A binder for this site on an actinomycete DsrE family protein faces mixed chemistry. Nonpolar side chains lie among polar and charged ones across helices, strands and loops, and covering the former without stranding the latter is a problem of both shape and hydrogen bonding. All structures here were modelled, and each effect on binding was a computed judgement of the interface, not a measurement.

The target sequence was: MNTVILTARDPLRAGDGPHAGRAARDLAVEGHEVVLVLLEDAVVLARAGHRDAVVLEEALHAGVQVLAEEDALERRAVPRVGEGVKTTGMSEVVDLLFGWSARQAWL

The starting nanobody was: QVQLQESGGGLVQPGGSLRLSCAASGSILSFIYMGWYRQAPGKQRELVAAILLEGILYYADSVKGRFTISRDNAKNTVYLQMNSLKPEDTAVYYCTALPQLSMGDYWGQGTQVTVSS

Predicted structure:
Amino acid sequence: MNTVILTARDPLRAGDGPHAGRAARDLAVEGHEVVLVLLEDAVVLARAGHRDAVVLEEALHAGVQVLAEEDALERRAVPRVGEGVKTTGMSEVVDLLFGWSARQAWL
Amino acid sequence: QVQLQESGGGLVQPGGSLRLSCAASGSILSFIYMGWYRQAPGKQRELVAAILLEGILYYADSVKGRFTISRDNAKNTVYLQMNSLKPEDTAVYYCTALPQLSMGDYWGQGTQVTVSS
Repeated sequence: MNTVILTARDPLRAGDGPHAGRAARDLAVEGHEVVLVLLEDAVVLARAGHRDAVVLEEALHAGVQVLAEEDALERRAVPRVGEGVKTTGMSEVVDLLFGWSARQAWL
Repeated sequence: QVQLQESGGGLVQPGGSLRLSCAASGSILSFIYMGWYRQAPGKQRELVAAILLEGILYYADSVKGRFTISRDNAKNTVYLQMNSLKPEDTAVYYCTALPQLSMGDYWGQGTQVTVSS
């Protein structure tokens, strides 16, 4: 089932943890097609060389497509995303939600 | 299950203003996305503006600084304030909404906006 998970929160701030990344990984392990969209503060996790990006690496290994929204990256001075992470525009994110997604969750 | 009712379209001169409204049945707090697309004759539809959960806003480059999207949670209504209108803004404007955990999206019937002398 085509699933989009969106998150806007830095999972390392305020003790929230990487819930969206774990959920995406677990769904992909169960055989769903999963796209994880990083918005706002969440894009900092995608920075190339980010020490705490293990959750993204696990999600990517499980087959999750990881997208980081380009305006958020620019505003947060993230010039380069980690291996396997792609950048995307907000219009493409909305098109995923309306065209590709059969299920979506904001985490 | 979700019904969208649009209003506010019409004919306006260049430089004028219009305010589009989209009233949604159901709780607006359960929407991942509410927004506006437009489609001019012979062109593909274009995302104009969106408001996502937690107040994240998007605007197409062609409307930044001129259009403002907002939401009135008490009325379950999303507005598109369109200022400094140009002939290029002429299109049918569609309200769209995507509830959380929904199987599919919802579209209004469209409202015509015409910017002409």

Numbering ran sequentially along each chain, without an antibody scheme. All swaps were in the binder, and each trial was compared with the baseline, the best design so far.

The first trial, p.Tyr33Lys + p.Leu52Met, reduced predicted binding. Neither the starting design nor this variant of CDR1 and CDR2 could be placed reliably on the target, so no contacts explained the result. The start remained the baseline.

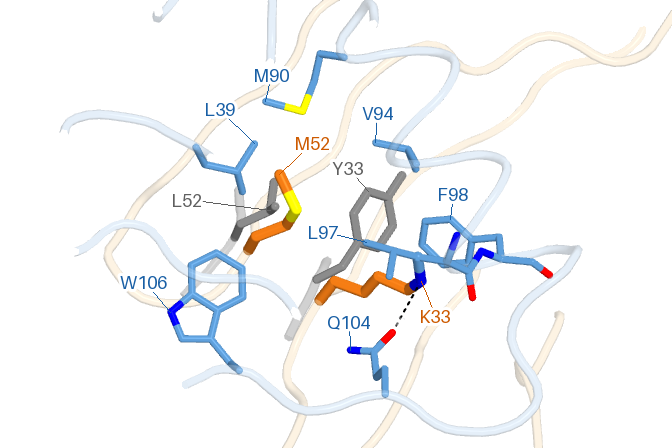
The p.Tyr33Lys + p.Leu52Met swaps near target Met90, Val94, Phe98 and Trp106, with old side chains gray, new ones orange and target residues blue. Each close-up shows one of several predicted models, with close polar atoms joined by dashes; the discussion ignores those that don't recur across predictions.

With p.Leu52Lys + p.Tyr58Val + p.Leu98Asp, the nanobody was predicted to bind more weakly. Charges replaced leucines in CDR2 and CDR3, but the binding mode stayed uncertain and the cause unknown. The swaps were dropped.

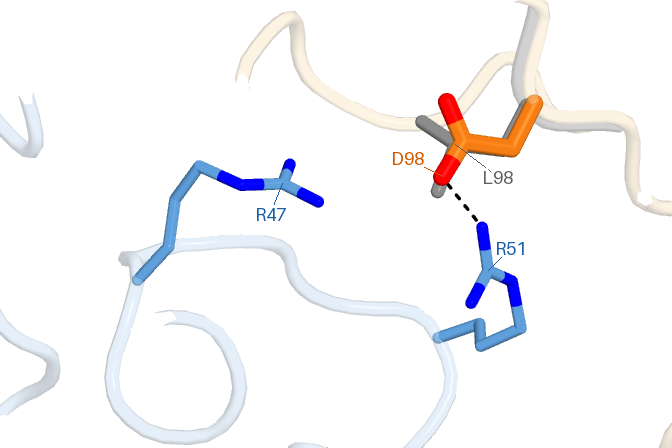
The p.Leu98Asp swap near target Arg47 and Arg51, with the old binder laid onto the new pose.

The pair p.Leu98Arg + p.Leu101Tyr improved predicted binding and became the baseline. A defined pose emerged, with both CDR3 residues against a target strand. Arg98 lay against target Gln104, while Tyr101 rested on target Ala105 and formed a backbone-to-backbone hydrogen bond with that same glutamine. Such pairing could have fixed the loop's register, although neither swap could be credited alone.

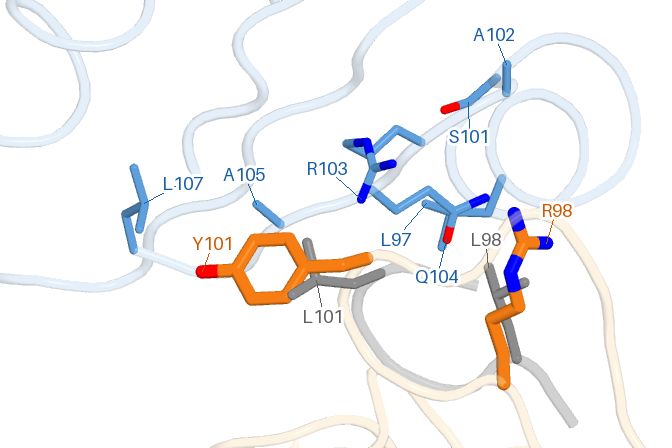
The p.Leu98Arg + p.Leu101Tyr swaps beside target Gln104 and Ala105.

Next, p.Arg98Val + p.Met103Leu was predicted to stabilize the complex, and both swaps were kept. Val98 retained the arginine's contact with target Gln104 and added target Phe98, plausibly because a compact nonpolar group suited the aromatic ring. Leu103 met target Ala102, as methionine had. Elsewhere, binder Tyr33 and Tyr37 gained target Val94 while binder Tyr58 lost it, binder Ile32 shifted from target Ala105 to Leu97, and binder Leu47 left target Phe98.

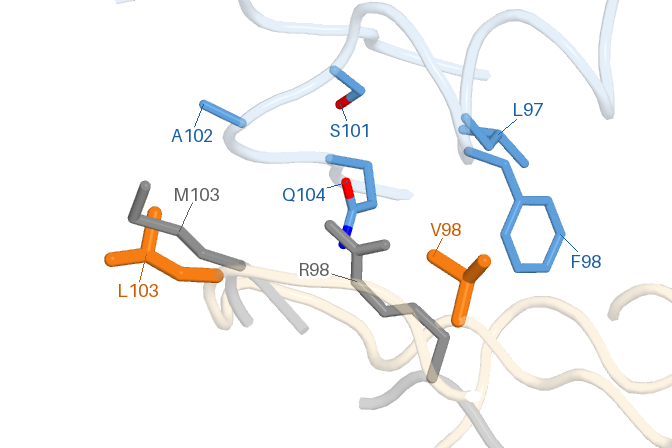
The p.Arg98Val + p.Met103Leu swaps near target Phe98, Ala102 and Gln104.

Predicted binding fell sharply with p.Leu52Glu + p.Thr96Glu + p.Leu103Pro, which was discarded. Binder Leu52 had contacted target Met90 and Trp106, Thr96 had met target Phe98, and Leu103 target Ala102. The variant had no dependable pose. Burying carboxylates against nonpolar groups was probably costly, and proline may also have distorted CDR3.

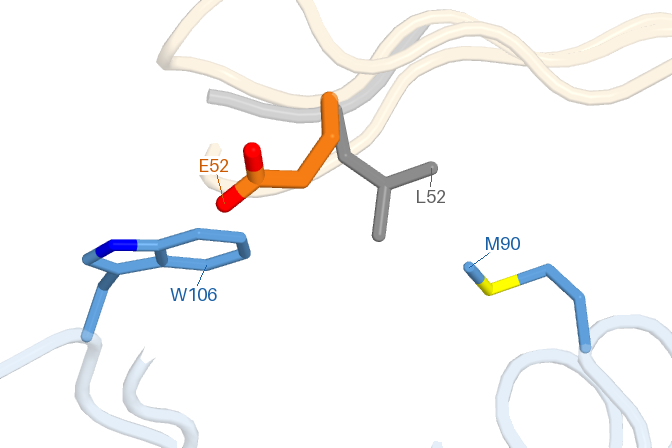
The p.Leu52Glu swap near target Met90 and Trp106, overlaid on the earlier pose.

The combination p.Ile32Asn + p.Ile56Tyr + p.Gln100Tyr was predicted to destabilize the complex greatly and was not retained. All three original residues had touched target Trp106, with binder Gln100 also hydrogen bonding to its backbone. Binder Ile32 had additionally reached target Leu97 and Gln104, and Ile56 target Leu39 and Glu40. The pose became uncertain, perhaps because the tryptophan's surroundings changed in both polarity and bulk.

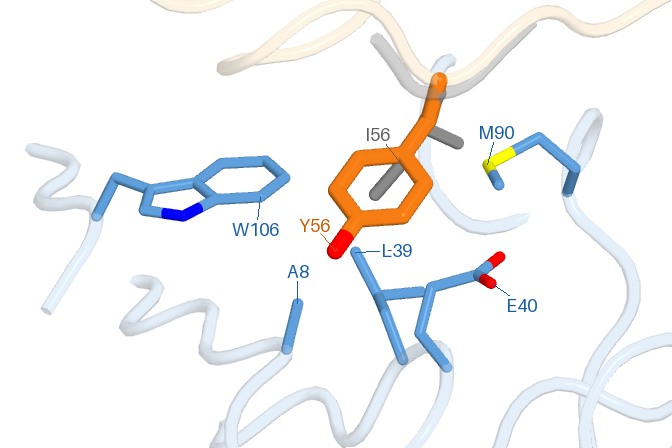
The p.Ile56Tyr swap near target Leu39, Glu40 and Trp106, overlaid on the earlier pose.

For p.Tyr33Asn + p.Tyr58Lys, predicted binding was much reduced, and the baseline stood. Binder Tyr33 had covered target Val94 and Phe98, and Tyr58 had leaned on target Met90. No reliable placement survived, suggesting that the polar replacements could not cover this helical face as the rings had.

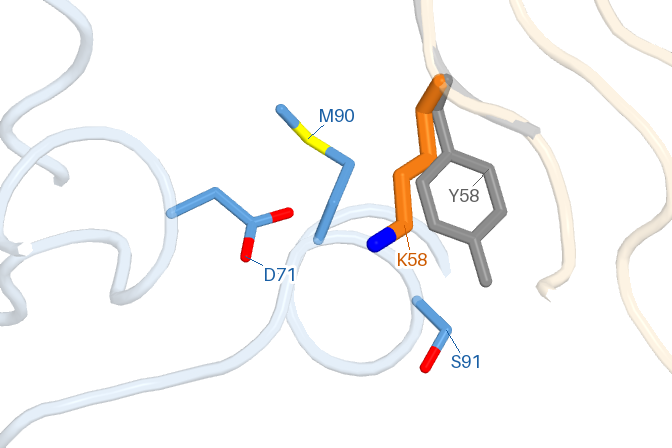
The p.Tyr58Lys swap near target Met90 and Ser91, overlaid on the earlier pose.

The p.Tyr33Asp + p.Gly104His variant was predicted to bind more weakly and was set aside. Asp33 kept target Phe98 and hydrogen bonded to target Gln104 and Trp106, but lost target Val94. Like the glycine, His104 only grazed the target. Neighbors rearranged, with binder Ala50 gaining target Val94, binder Tyr37 losing it, and binder Leu52 moving from target Met90 to Leu97. The new hydrogen bonds apparently did not repay the disturbed packing.

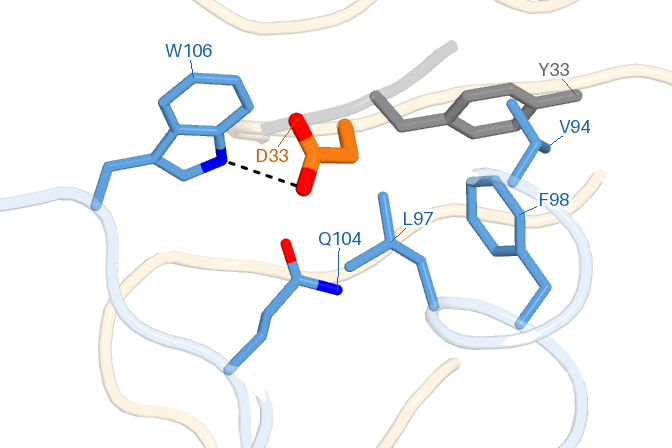
The p.Tyr33Asp swap among target Val94, Phe98, Gln104 and Trp106.

Combining p.Leu52Gln + p.Tyr58Gly + p.Val98Leu was predicted to diminish binding severely, so the baseline was unchanged. The nanobody adopted a different pose. Gln52 had no consistent partner, Gly58 only brushed target Val94 and Phe98, and Leu98 lay on target Trp106 and Leu107 instead of Phe98 and Gln104. Removing two CDR2 contacts with target Met90 may have let the binder slip.

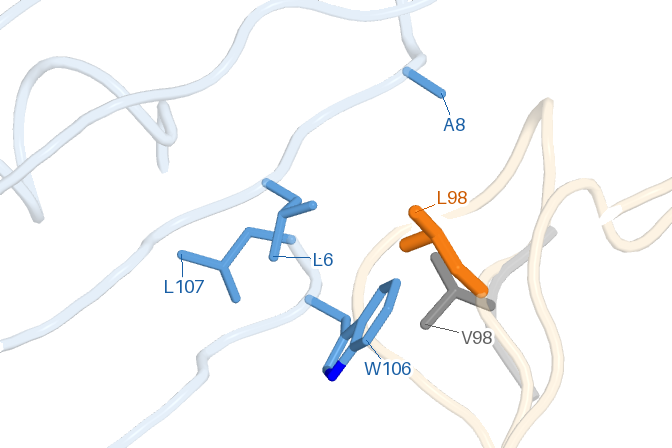
The p.Val98Leu swap near target Trp106 and Leu107, with the old binder laid onto the new pose.

A large loss of predicted binding followed p.Ile32Ser + p.Leu52Gln, and neither swap was kept. Both original side chains had pressed against target Trp106, also reaching target Leu97 and Met90, respectively. The variant could not be placed with confidence, consistent with a need for hydrocarbon around the indole ring.

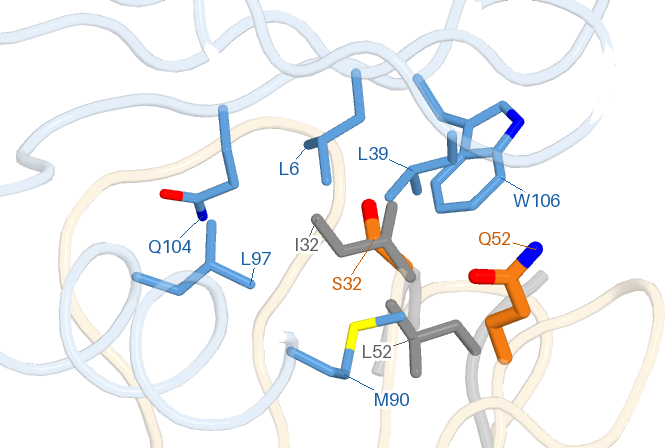
The p.Ile32Ser + p.Leu52Gln swaps near target Met90, Leu97 and Trp106, overlaid on the earlier pose.

With p.Leu52Asp + p.Glu54Arg, predicted binding was strongly reduced, and the pair was rejected. Binder Glu54 had both touched and hydrogen bonded to target Trp106. Arginine could not accept a hydrogen bond through its side chain, and aspartate put charge where leucine had met target Met90 and Trp106. Either could have caused the loss of a defined pose.

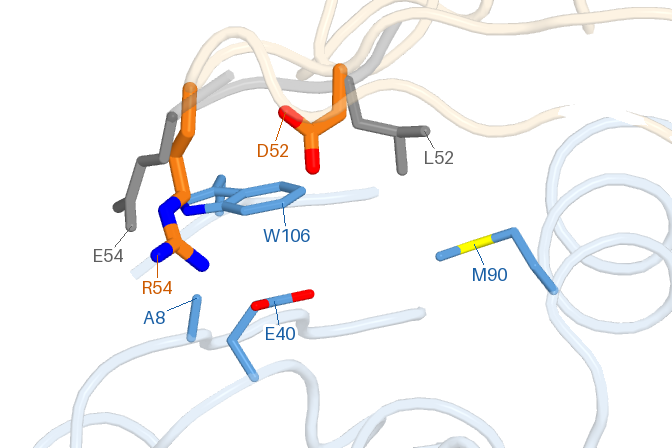
The p.Leu52Asp + p.Glu54Arg swaps near target Met90 and Trp106, overlaid on the earlier pose.

The set p.Ile28Thr + p.Ser102Asp + p.Leu103Glu was predicted to boost binding and became the baseline. Binder position 28 had no lasting target contact before or after, and Asp102 preserved serine's backbone hydrogen bond to target Gln104. Glu103 traded leucine's packing on target Ala102 for glancing contact with Ala102 and Arg103. Negative charge near that arginine may have helped, but the contacts offered little explanation.

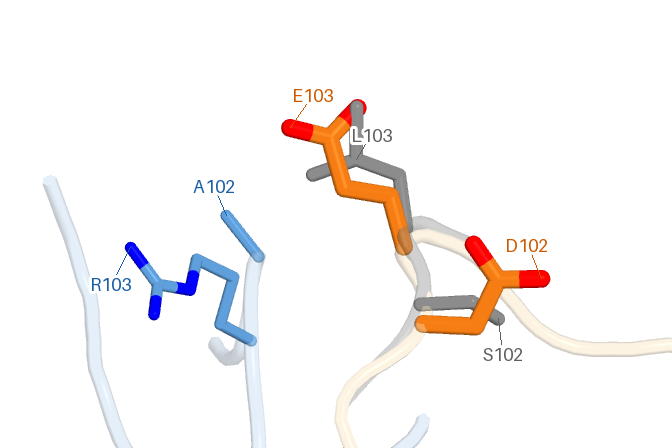
The p.Ser102Asp + p.Leu103Glu swaps beside target Ala102 and Arg103.

The p.Ile56Lys + p.Ala97Tyr variant was predicted to bind far more weakly and went no further. Lys56 kept target Glu40 but lost the isoleucine's contacts with target Leu39 and Trp106, and the hydrogen bond from binder Glu54 to that tryptophan vanished. Tyr97, like alanine, scarcely reached target Phe98. A nearby opposite charge seemingly could not replace the nonpolar fit.

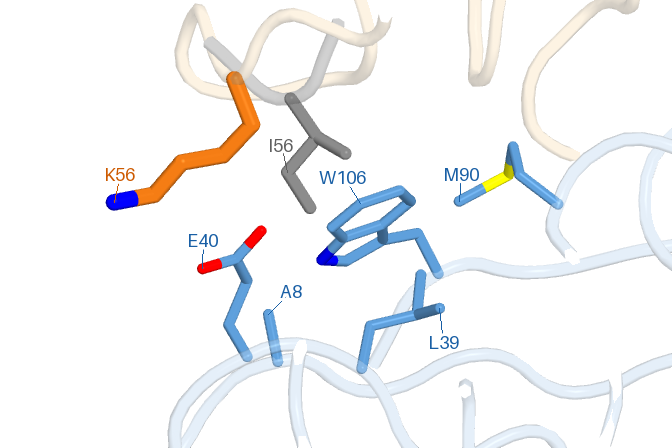
The p.Ile56Lys swap near target Leu39, Glu40 and Trp106.

Predicted binding improved with p.Pro99Leu + p.Asp105Gln, and both were carried forward. Leu99 maintained proline's backbone hydrogen bond to target Gln104. Gln105 stayed against target Phe98 and added hydrogen bonds to the backbone of target Leu97 and Ser101. Unlike aspartate, its amide could donate to carbonyls, a likely but unisolated source of the gain.

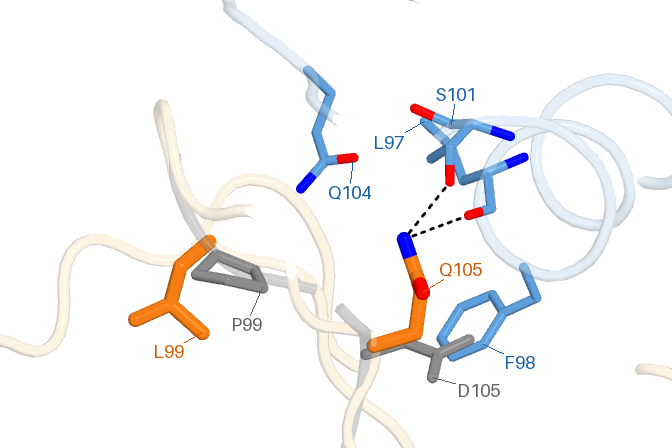
The p.Pro99Leu + p.Asp105Gln swaps near target Leu97, Phe98, Ser101 and Gln104.

The trio p.Leu53Asn + p.Ile56Phe + p.Gly104Ala was predicted to destabilize the complex substantially and was abandoned. Binder Leu53 and Ile56 had both contacted target Trp106, whereas Gly104 had only skimmed target Gln104. No trustworthy pose remained. Together with the tyrosine and lysine variants, this hinted that binder position 56 needed isoleucine's shape as well as its nonpolar character, though it was never changed alone.

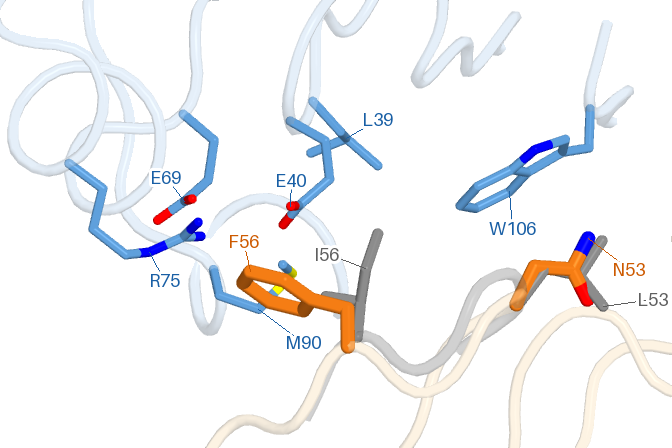
The p.Leu53Asn + p.Ile56Phe swaps near target Leu39, Glu40 and Trp106, overlaid on the earlier pose.

With p.Leu53Pro + p.Tyr101Phe + p.Glu103Gln, the nanobody was predicted to bind more tightly, and the swaps were kept. Pro53 preserved contact with target Trp106. Phe101 retained the tyrosine's contacts and added another backbone hydrogen bond to target Gln104. Binder Gln105 also gained a bond to that glutamine, while binder Asp102 lost one. Binder Val98 reached target Leu97, and binder Glu54 no longer packed against target Trp106. Gln103 gave up a salt bridge that Glu103 had by then formed with target Arg103, suggesting that this ion pair was dispensable.

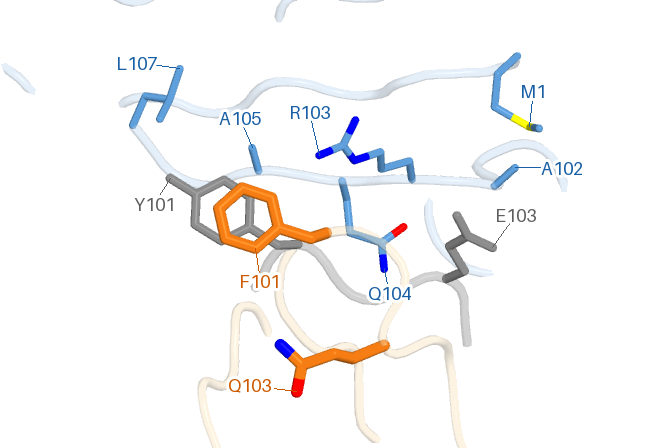
The p.Tyr101Phe + p.Glu103Gln swaps near target Arg103, Gln104 and Ala105.

This design was the best overall, with a confidently modelled interface and much stronger predicted binding than the start. It carried p.Ile28Thr + p.Leu53Pro + p.Leu98Val + p.Pro99Leu + p.Leu101Phe + p.Ser102Asp + p.Met103Gln + p.Asp105Gln.

Its sequence was: QVQLQESGGGLVQPGGSLRLSCAASGSTLSFIYMGWYRQAPGKQRELVAAILPEGILYYADSVKGRFTISRDNAKNTVYLQMNSLKPEDTAVYYCTAVLQFDQGQYWGQGTQVTVSS

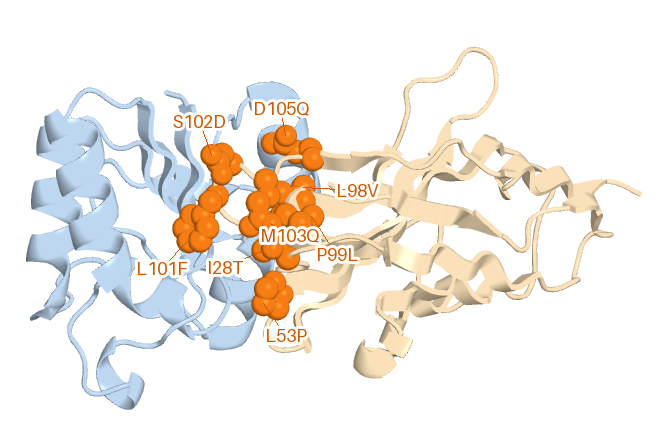
The whole final complex, with the target pale blue, the binder pale orange and side chains differing from the start as orange spheres.

The predictions favored nonpolar cover for target Trp106, supplied by binder Ile32, Leu52, Pro53 and Ile56, with hydrogen bonds from binder Glu54 and Gln100. On the helical face, target Met90, Val94 and Phe98 were served by binder aromatics Tyr33, Tyr37, Tyr58 and Trp107 and by compact Val98. Along target Gln104 and Ala105, the predictions favored backbone hydrogen bonding from binder positions 99 and 101, an aromatic ring at 101, and a neutral amide at 105 to reach the adjoining target backbone. Binder positions 28, 102 and 103 tolerated polar residues. Although swaps were always tested in groups, the results argued against polar or charged replacements at binder positions 32, 33 and 52, against rings or lysine at 56, and against trading nonpolar packing for extra polar contacts.